# Antibody Fv variants against a DUF7662 domain-containing protein

The target was a DUF7662 domain-containing protein from Bacillaceae: MYNGKYYNLHEYLAKKKNEVSRLTLTLSEMEEIVGFKLPQSAYVYPAWWANENKGSHTHARSWLLAGWKTAEVKPGNQVTFFYYGN

The starting Fv, numbered sequentially along each chain, was: VH: EVQLVESGGGLVQPGRSLRLSCTASGFTITDYGISWVRQAPGKGLEWVAEIIDGDPEVHTEYAESVKGRFTISRDDSKSIVYLQMNSLRTEDTALYYCTRGTLTKDPETGYKFYYMDVWGKGTTVTVSS VL: DIQMTQSPSSVSASVGDRVTITCRASQSVDLSLNWYQQKPGKAPKLLIYAASNLYSGVPSRFSGSGSGTDFTLTISSLQPEDFASYFCQQLWNPPFTFGGGTKVEME

In silico complex, binder last:
């Protein structure tokens, strides 16, 4: 169970698996979902979106623990998630 | 006035260390990325390192040629970005600029684009035996 | 790392000439490509961002085009103050590499 800062994204993705297995979100849509502005590094560095399951990447755990992984990252623009299960 | 001022350059022997400072004024440095870009004499521009806000901590990136030897850091209260340069080599000889990275929103698409809009005058580092 | 190849490395031109400079990326950088001008002894100055957007205060004789791997900077009618070096930079993925530069010099 995820209970970190990105809880709203986790819950959104957990529900979305019942509708689609591939999902593309703009960074603006991400901010609407999470309810706050993303850090500058989320817009500038594709590495912010890496599927790291360890350390201080609480944002990555939000989608990973919902069964999703990032795939295509367009900096400043959009991110594509794939459902992998769990 | 928006301004970046580099300092700390000098002549050093290979293997030694040097710390550069980039002092920002006229803007809040935590709202932007700050990068170091160097230019060897008669050569082109080489991006070296960058520090930018992340969550929960700052995010840093380095060119492969300086990874493990250079460390970028920021003192928010003093509005200064540092570049600690260890194990200096002759190929590190260059004019070192600091520059401000700015995200701007395209009003048509809503997407954000990144560019370097404020540059200092640079500080010279010479590594020679 | 994404390599940026600029051509030509230099061009001799006269005031009034149309000058075209190209930049090629080793892999797609989408629209994340900027152009800078650098005069001798001065820091670089931003001209174009996101391939084609003119930065504030830059004369309209400068224009940029391209996407993906192939990009062009055009100066429609060269002015005396345009004799300088020009650099492209990709902002797609760190390291944010520059092209090797193009020197535009008076004939």

All structures and outcomes below came from computational predictions of the complex and its interface, not from measurements.

1. VH K112W with VL S32R left predicted binding about the same. In CDR-H3, the tryptophan kept the lysine's packing against target Y43 and its main-chain hydrogen bond to target G76, and also lay against that glycine. The CDR-L1 arginine newly reached target P75, bonding to its backbone. These extra contacts brought no clear gain, so the starting design remained the parent.

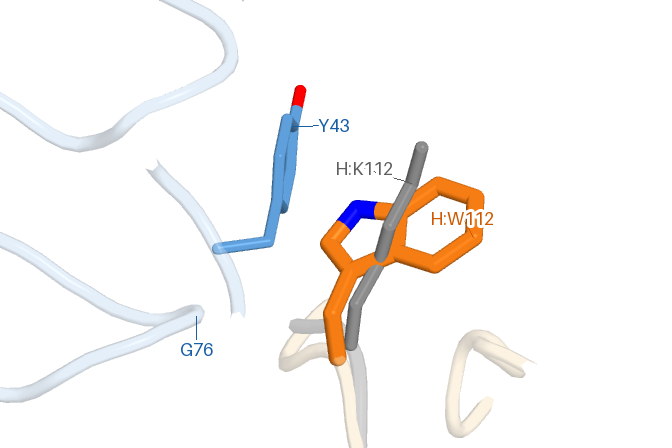
VH K112W beside target Y43 and G76, with the old side chain gray, the new one orange and target residues blue. Here and below, any dashes link polar atoms that lie close in one sampled model; the text counts only contacts that most of the models share.

2. VH D53T with VL P94F gave a poorer predicted binder. The CDR-H2 threonine kept the main-chain pairing with target S41 but lost a further hydrogen bond to it. In CDR-L3, the proline had rested against target Y45, whereas the bulkier phenylalanine only grazed target A47. Either loss could have been responsible.

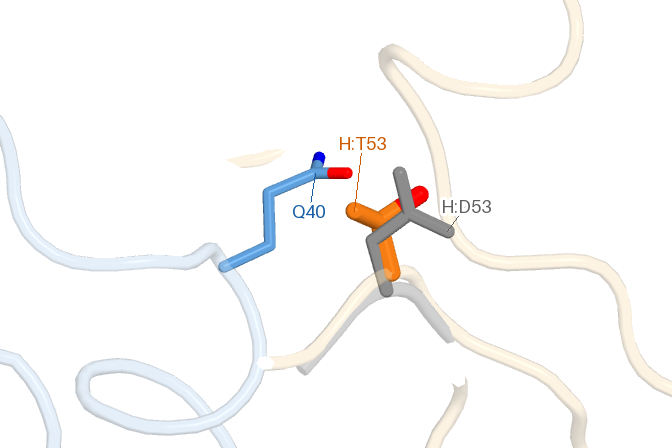
VH D53T near target Q40.

3. With VH Y111Q and VH K112W, the modelled interface was about as good as the parent's. The glutamine stayed against target N77 without the tyrosine's hydrogen bond, and the tryptophan again added contact with target G76. That bond may have been dispensable, or the changes may have offset each other. Neither was kept.

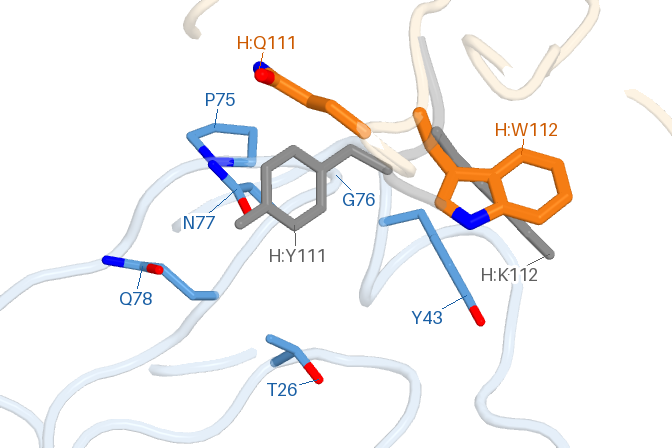
VH Y111Q and K112W with target residues including Y43, G76 and N77.

4. VH D31R, D53P and Y114A together were predicted to impair binding severely. The mutant could not be placed reliably on the target, leaving its contacts unknown. In the parent, VH D31 brushed target Q40, VH D53 paired with the backbone of target S41, and VH Y114 covered target V44. Proline lacks a backbone NH and alanine cannot fill a ring's space, so both were plausible causes.

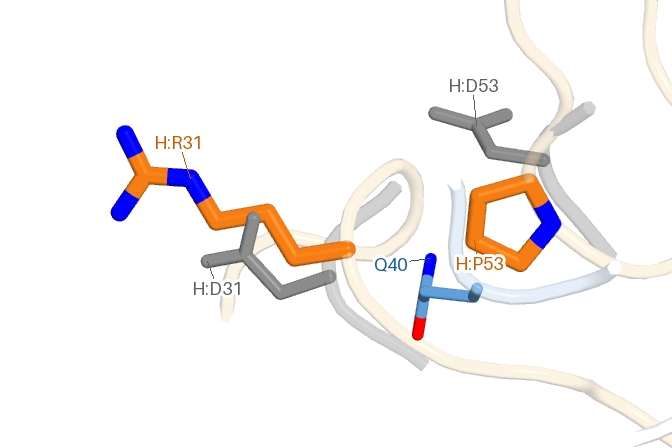
VH D53P and D31R near target Q40, with the mutant laid onto the parent's pose.

5. VL W92N with VL F96Y made predicted binding much weaker. The tryptophan had lain against target K74 and P75, while the small, polar asparagine only skimmed target P46 and P75. The tyrosine preserved packing with target V44 and Y45 and added a hydrogen bond to the V44 backbone. Losing the indole surface seemed the likelier cause, although neither replacement was tested alone.

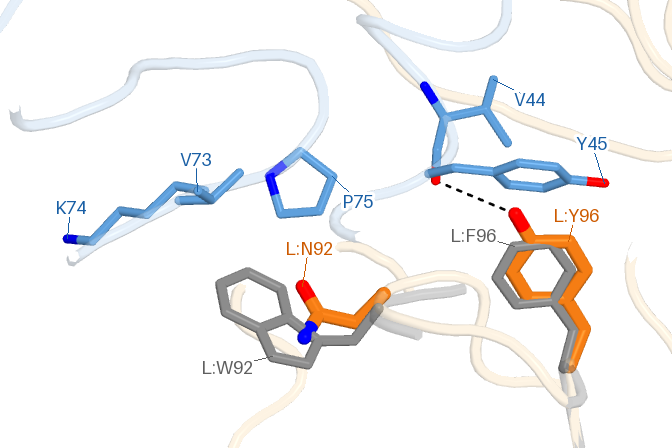
VL W92N and F96Y with target V44, Y45, V73, K74 and P75.

6. The modelled interface deteriorated with VH G54Y and VH Y111R. Where glycine had made little contact, the tyrosine met target S41, W48 and H59 and bonded to the backbone of target A47. However, VH H59 came away from target S41, and the arginine lacked the former hydrogen bond to target N77. The contacts did not clearly explain the result, though CDR-H2 may have needed glycine's conformational freedom.

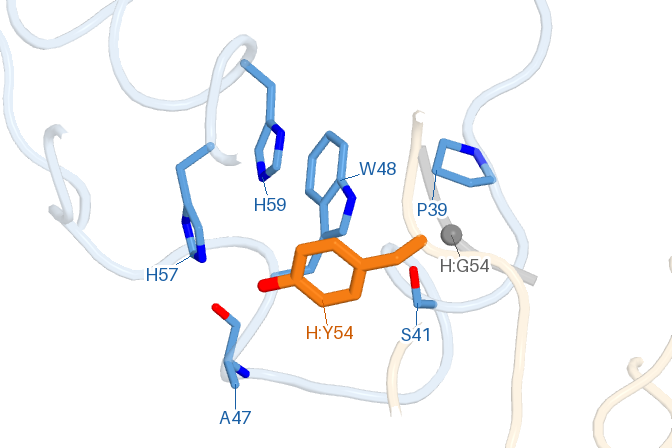
VH G54Y among target residues including S41, A47, W48 and H59.

7. VH Y114H with VL D30T produced a far poorer predicted binder. The smaller, more polar histidine scarcely reached target V44, and the threonine gave up a marginal contact with target K74. Backbone hydrogen bonds from VH T30 and Y32 to target Q40 also disappeared, suggesting that the disturbance had spread to CDR-H1.

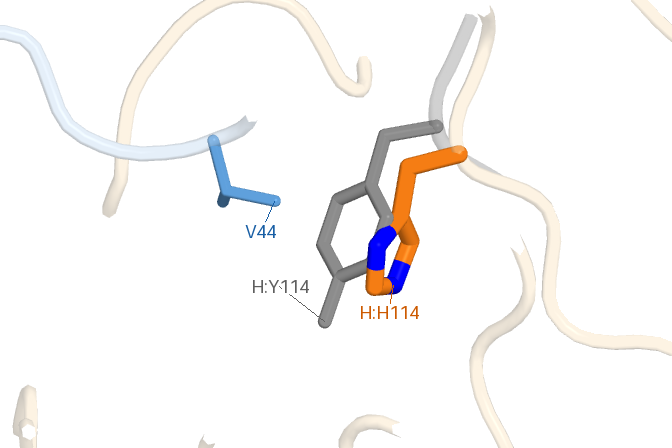
VH Y114H beside target V44.

8. VH I52Q, G54Q and L103W were predicted to diminish binding greatly. No dependable arrangement of the complex emerged. In the parent, VH I52 and L103 both pressed against target Q40 and V44, with the former also meeting target S41 and Y45 and the latter target Y43. Adding polarity and bulk to this closely fitted patch probably disrupted it, but the loss of glycine could also have contributed.

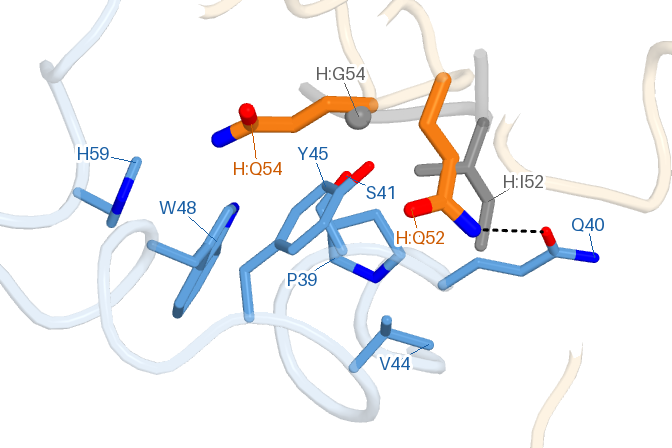
VH I52Q and G54Q with target residues including Q40, S41, V44 and Y45.

9. VH D53N with VL L91V was predicted to improve binding, and this mutant became the parent. The asparagine made the same hydrogen bonds to target S41 as the aspartate, and neither residue at VL 91 had lasting contact with the target. These contacts did not explain the gain, though an indirect effect on loop shape was possible.

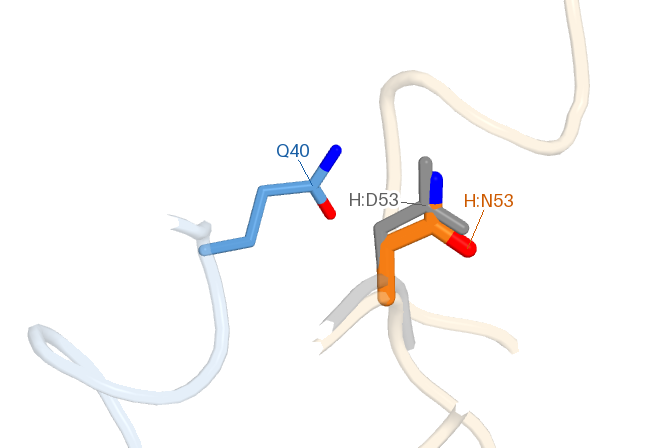
VH D53N near target Q40.

10. VH N53D, VH K112W and VL S32R gave stronger predicted binding and were carried forward. The restored aspartate held the bonds to target S41. The tryptophan now reached target K37 as well as Y43 and G76, while the arginine bonded to the backbones of target Y43, V44 and P75, a role suited to its guanidinium donors. This mutant differed from mutant 1 only by VL L91V, suggesting that the smaller valine helped the larger side chains settle against the target.

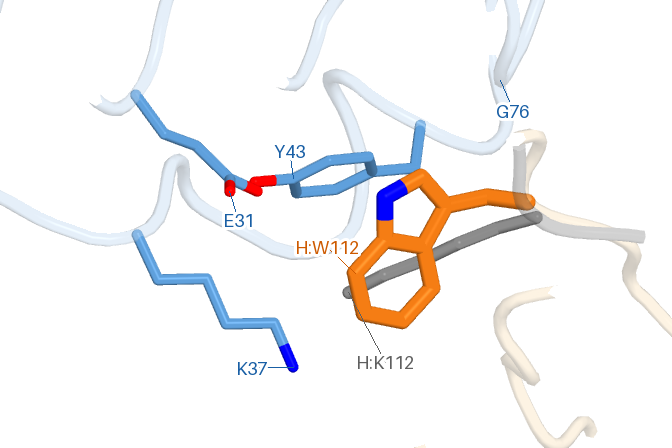
VH K112W with target E31, K37, Y43 and G76.

11. With VH I52S, G54H and D55Y, the modelled interface deteriorated sharply. Serine retained little of the isoleucine's packing, histidine lost the backbone hydrogen bond that glycine made to target W48 in this parent, and tyrosine reduced the salt bridge with target K5 to a hydrogen bond. The main-chain pairing with target S41 and the CDR-H1 bonds to target Q40 also went, consistent with a shift of the whole Fv.

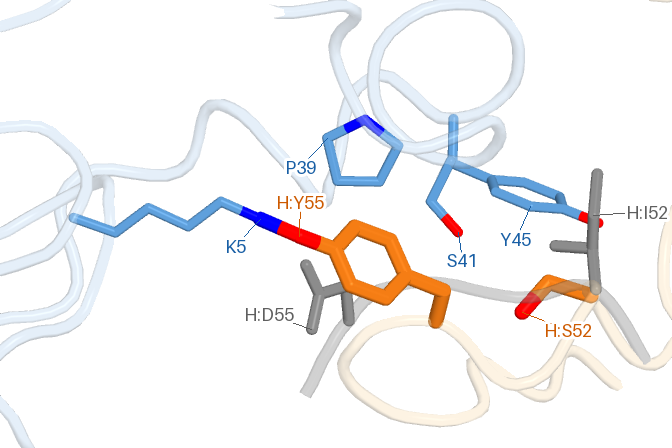
VH D55Y and I52S with target K5, P39, S41 and Y45, with the parent laid onto the mutant's pose.

12. VH P56E with VH Y111Q yielded a better predicted binder, which became the parent. The glutamate only brushed target S56 and T58, and the glutamine lay against target N77 as the tyrosine had. VH D55 gained packing with target Y6 and a hydrogen bond to target H59, although bonds from VH G54 to target W48 and from VL R32 to target V44 were lost. Removing the proline may have let the neighboring aspartate seat better, but its effect was not isolated.

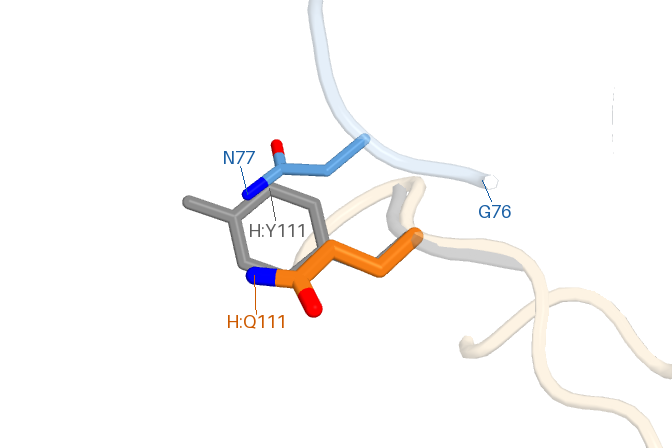
VH Y111Q beside target G76 and N77.

13. Predicted binding was far weaker with VH D55E, Q111L and W112P. The longer glutamate kept the salt bridge to target K5 but lost touch with target H59 and P39, while the leucine still met target N77. The proline lost the contact with target K37 and, having no amide hydrogen, the main-chain bond to target G76. Positions VH 55 and 112 were thus the likelier sources of harm.

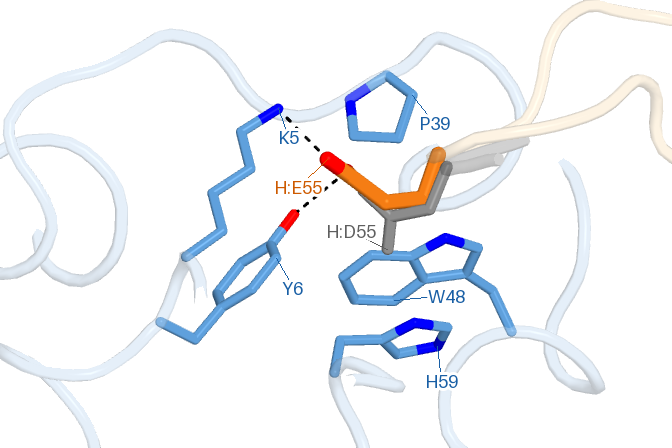
VH D55E with target K5, Y6, P39, W48 and H59.

14. VH D31N with VH Y114V was predicted to impair binding. The asparagine, like the aspartate, hardly met target Q40. The valine fell short of target V44, and VH W112 and VL R32 each lost some of their contacts. Together with mutants 4 and 7, this suggested that the tyrosine ring both covered target V44 and steadied the surrounding interface.

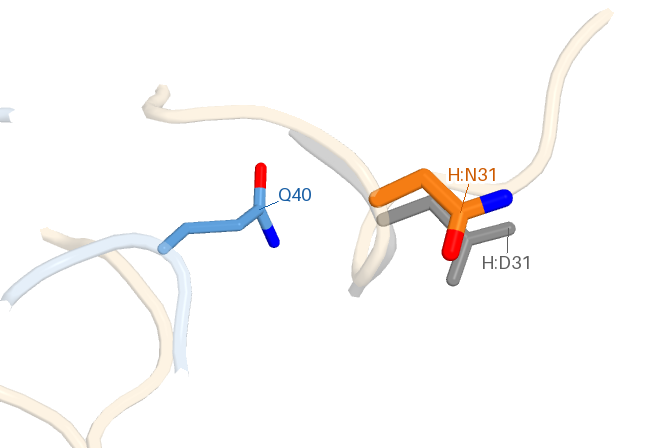
VH D31N near target Q40.

15. VH D53S with VH D55V made a much poorer predicted binder. The serine preserved the hydrogen bonds to target S41. The valine leaned on target W48 and H59 but could form neither the salt bridge to target K5 nor the hydrogen bonds to target Y6 and H59. Nonpolar contact apparently could not stand in for that polar network.

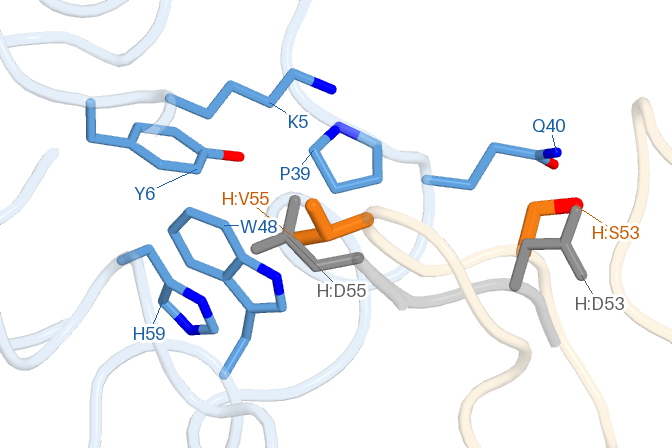
VH D55V and D53S with target residues including K5, Y6, W48 and H59.

Mutant 12 was the best design overall, a far better predicted binder than the start, with a confidently modelled interface. It carried VH P56E, Y111Q and K112W and VL S32R and L91V: VH: EVQLVESGGGLVQPGRSLRLSCTASGFTITDYGISWVRQAPGKGLEWVAEIIDGDEEVHTEYAESVKGRFTISRDDSKSIVYLQMNSLRTEDTALYYCTRGTLTKDPETGQWFYYMDVWGKGTTVTVSS VL: DIQMTQSPSSVSASVGDRVTITCRASQSVDLRLNWYQQKPGKAPKLLIYAASNLYSGVPSRFSGSGSGTDFTLTISSLQPEDFASYFCQQVWNPPFTFGGGTKVEME

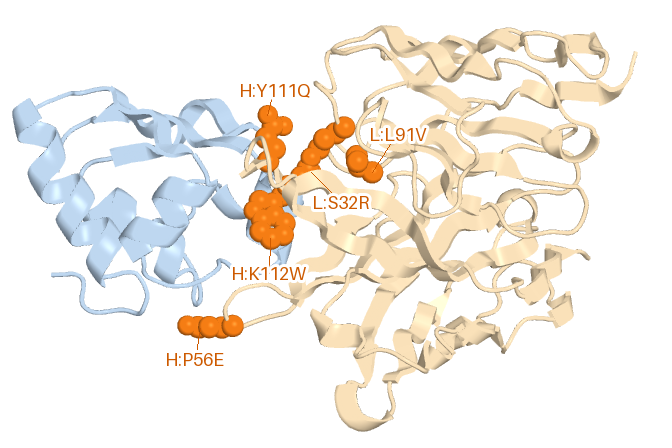
The final complex, with the target pale blue, the Fv pale orange and side chains that differ from the start as orange spheres.

The predictions favored a binder that enclosed the target's Q40–Y45 stretch with aliphatic side chains at VH 52 and 103, aromatic rings at VH 114 and VL 96, and a compact proline at VL 94, while VL W92 covered target K74 and P75. They also favored a short acidic side chain at VH 55 facing target K5, Y6 and H59, and backbone hydrogen bonds from CDR-H1, VH 53 and VH 112 to target Q40, S41 and G76, respectively. Tryptophan at VH 112 with arginine at VL 32 was favored once VL 91 was valine. VH 53 accepted aspartate or asparagine, and VH 111 tyrosine or glutamine.

Because replacements came in groups, the changes to avoid were inferred: smaller residues at VH 114 or VL 92, polar ones at VH 52, bulk in place of VH G54, a longer or uncharged side chain at VH 55, and proline where the binder's backbone paired with the target's.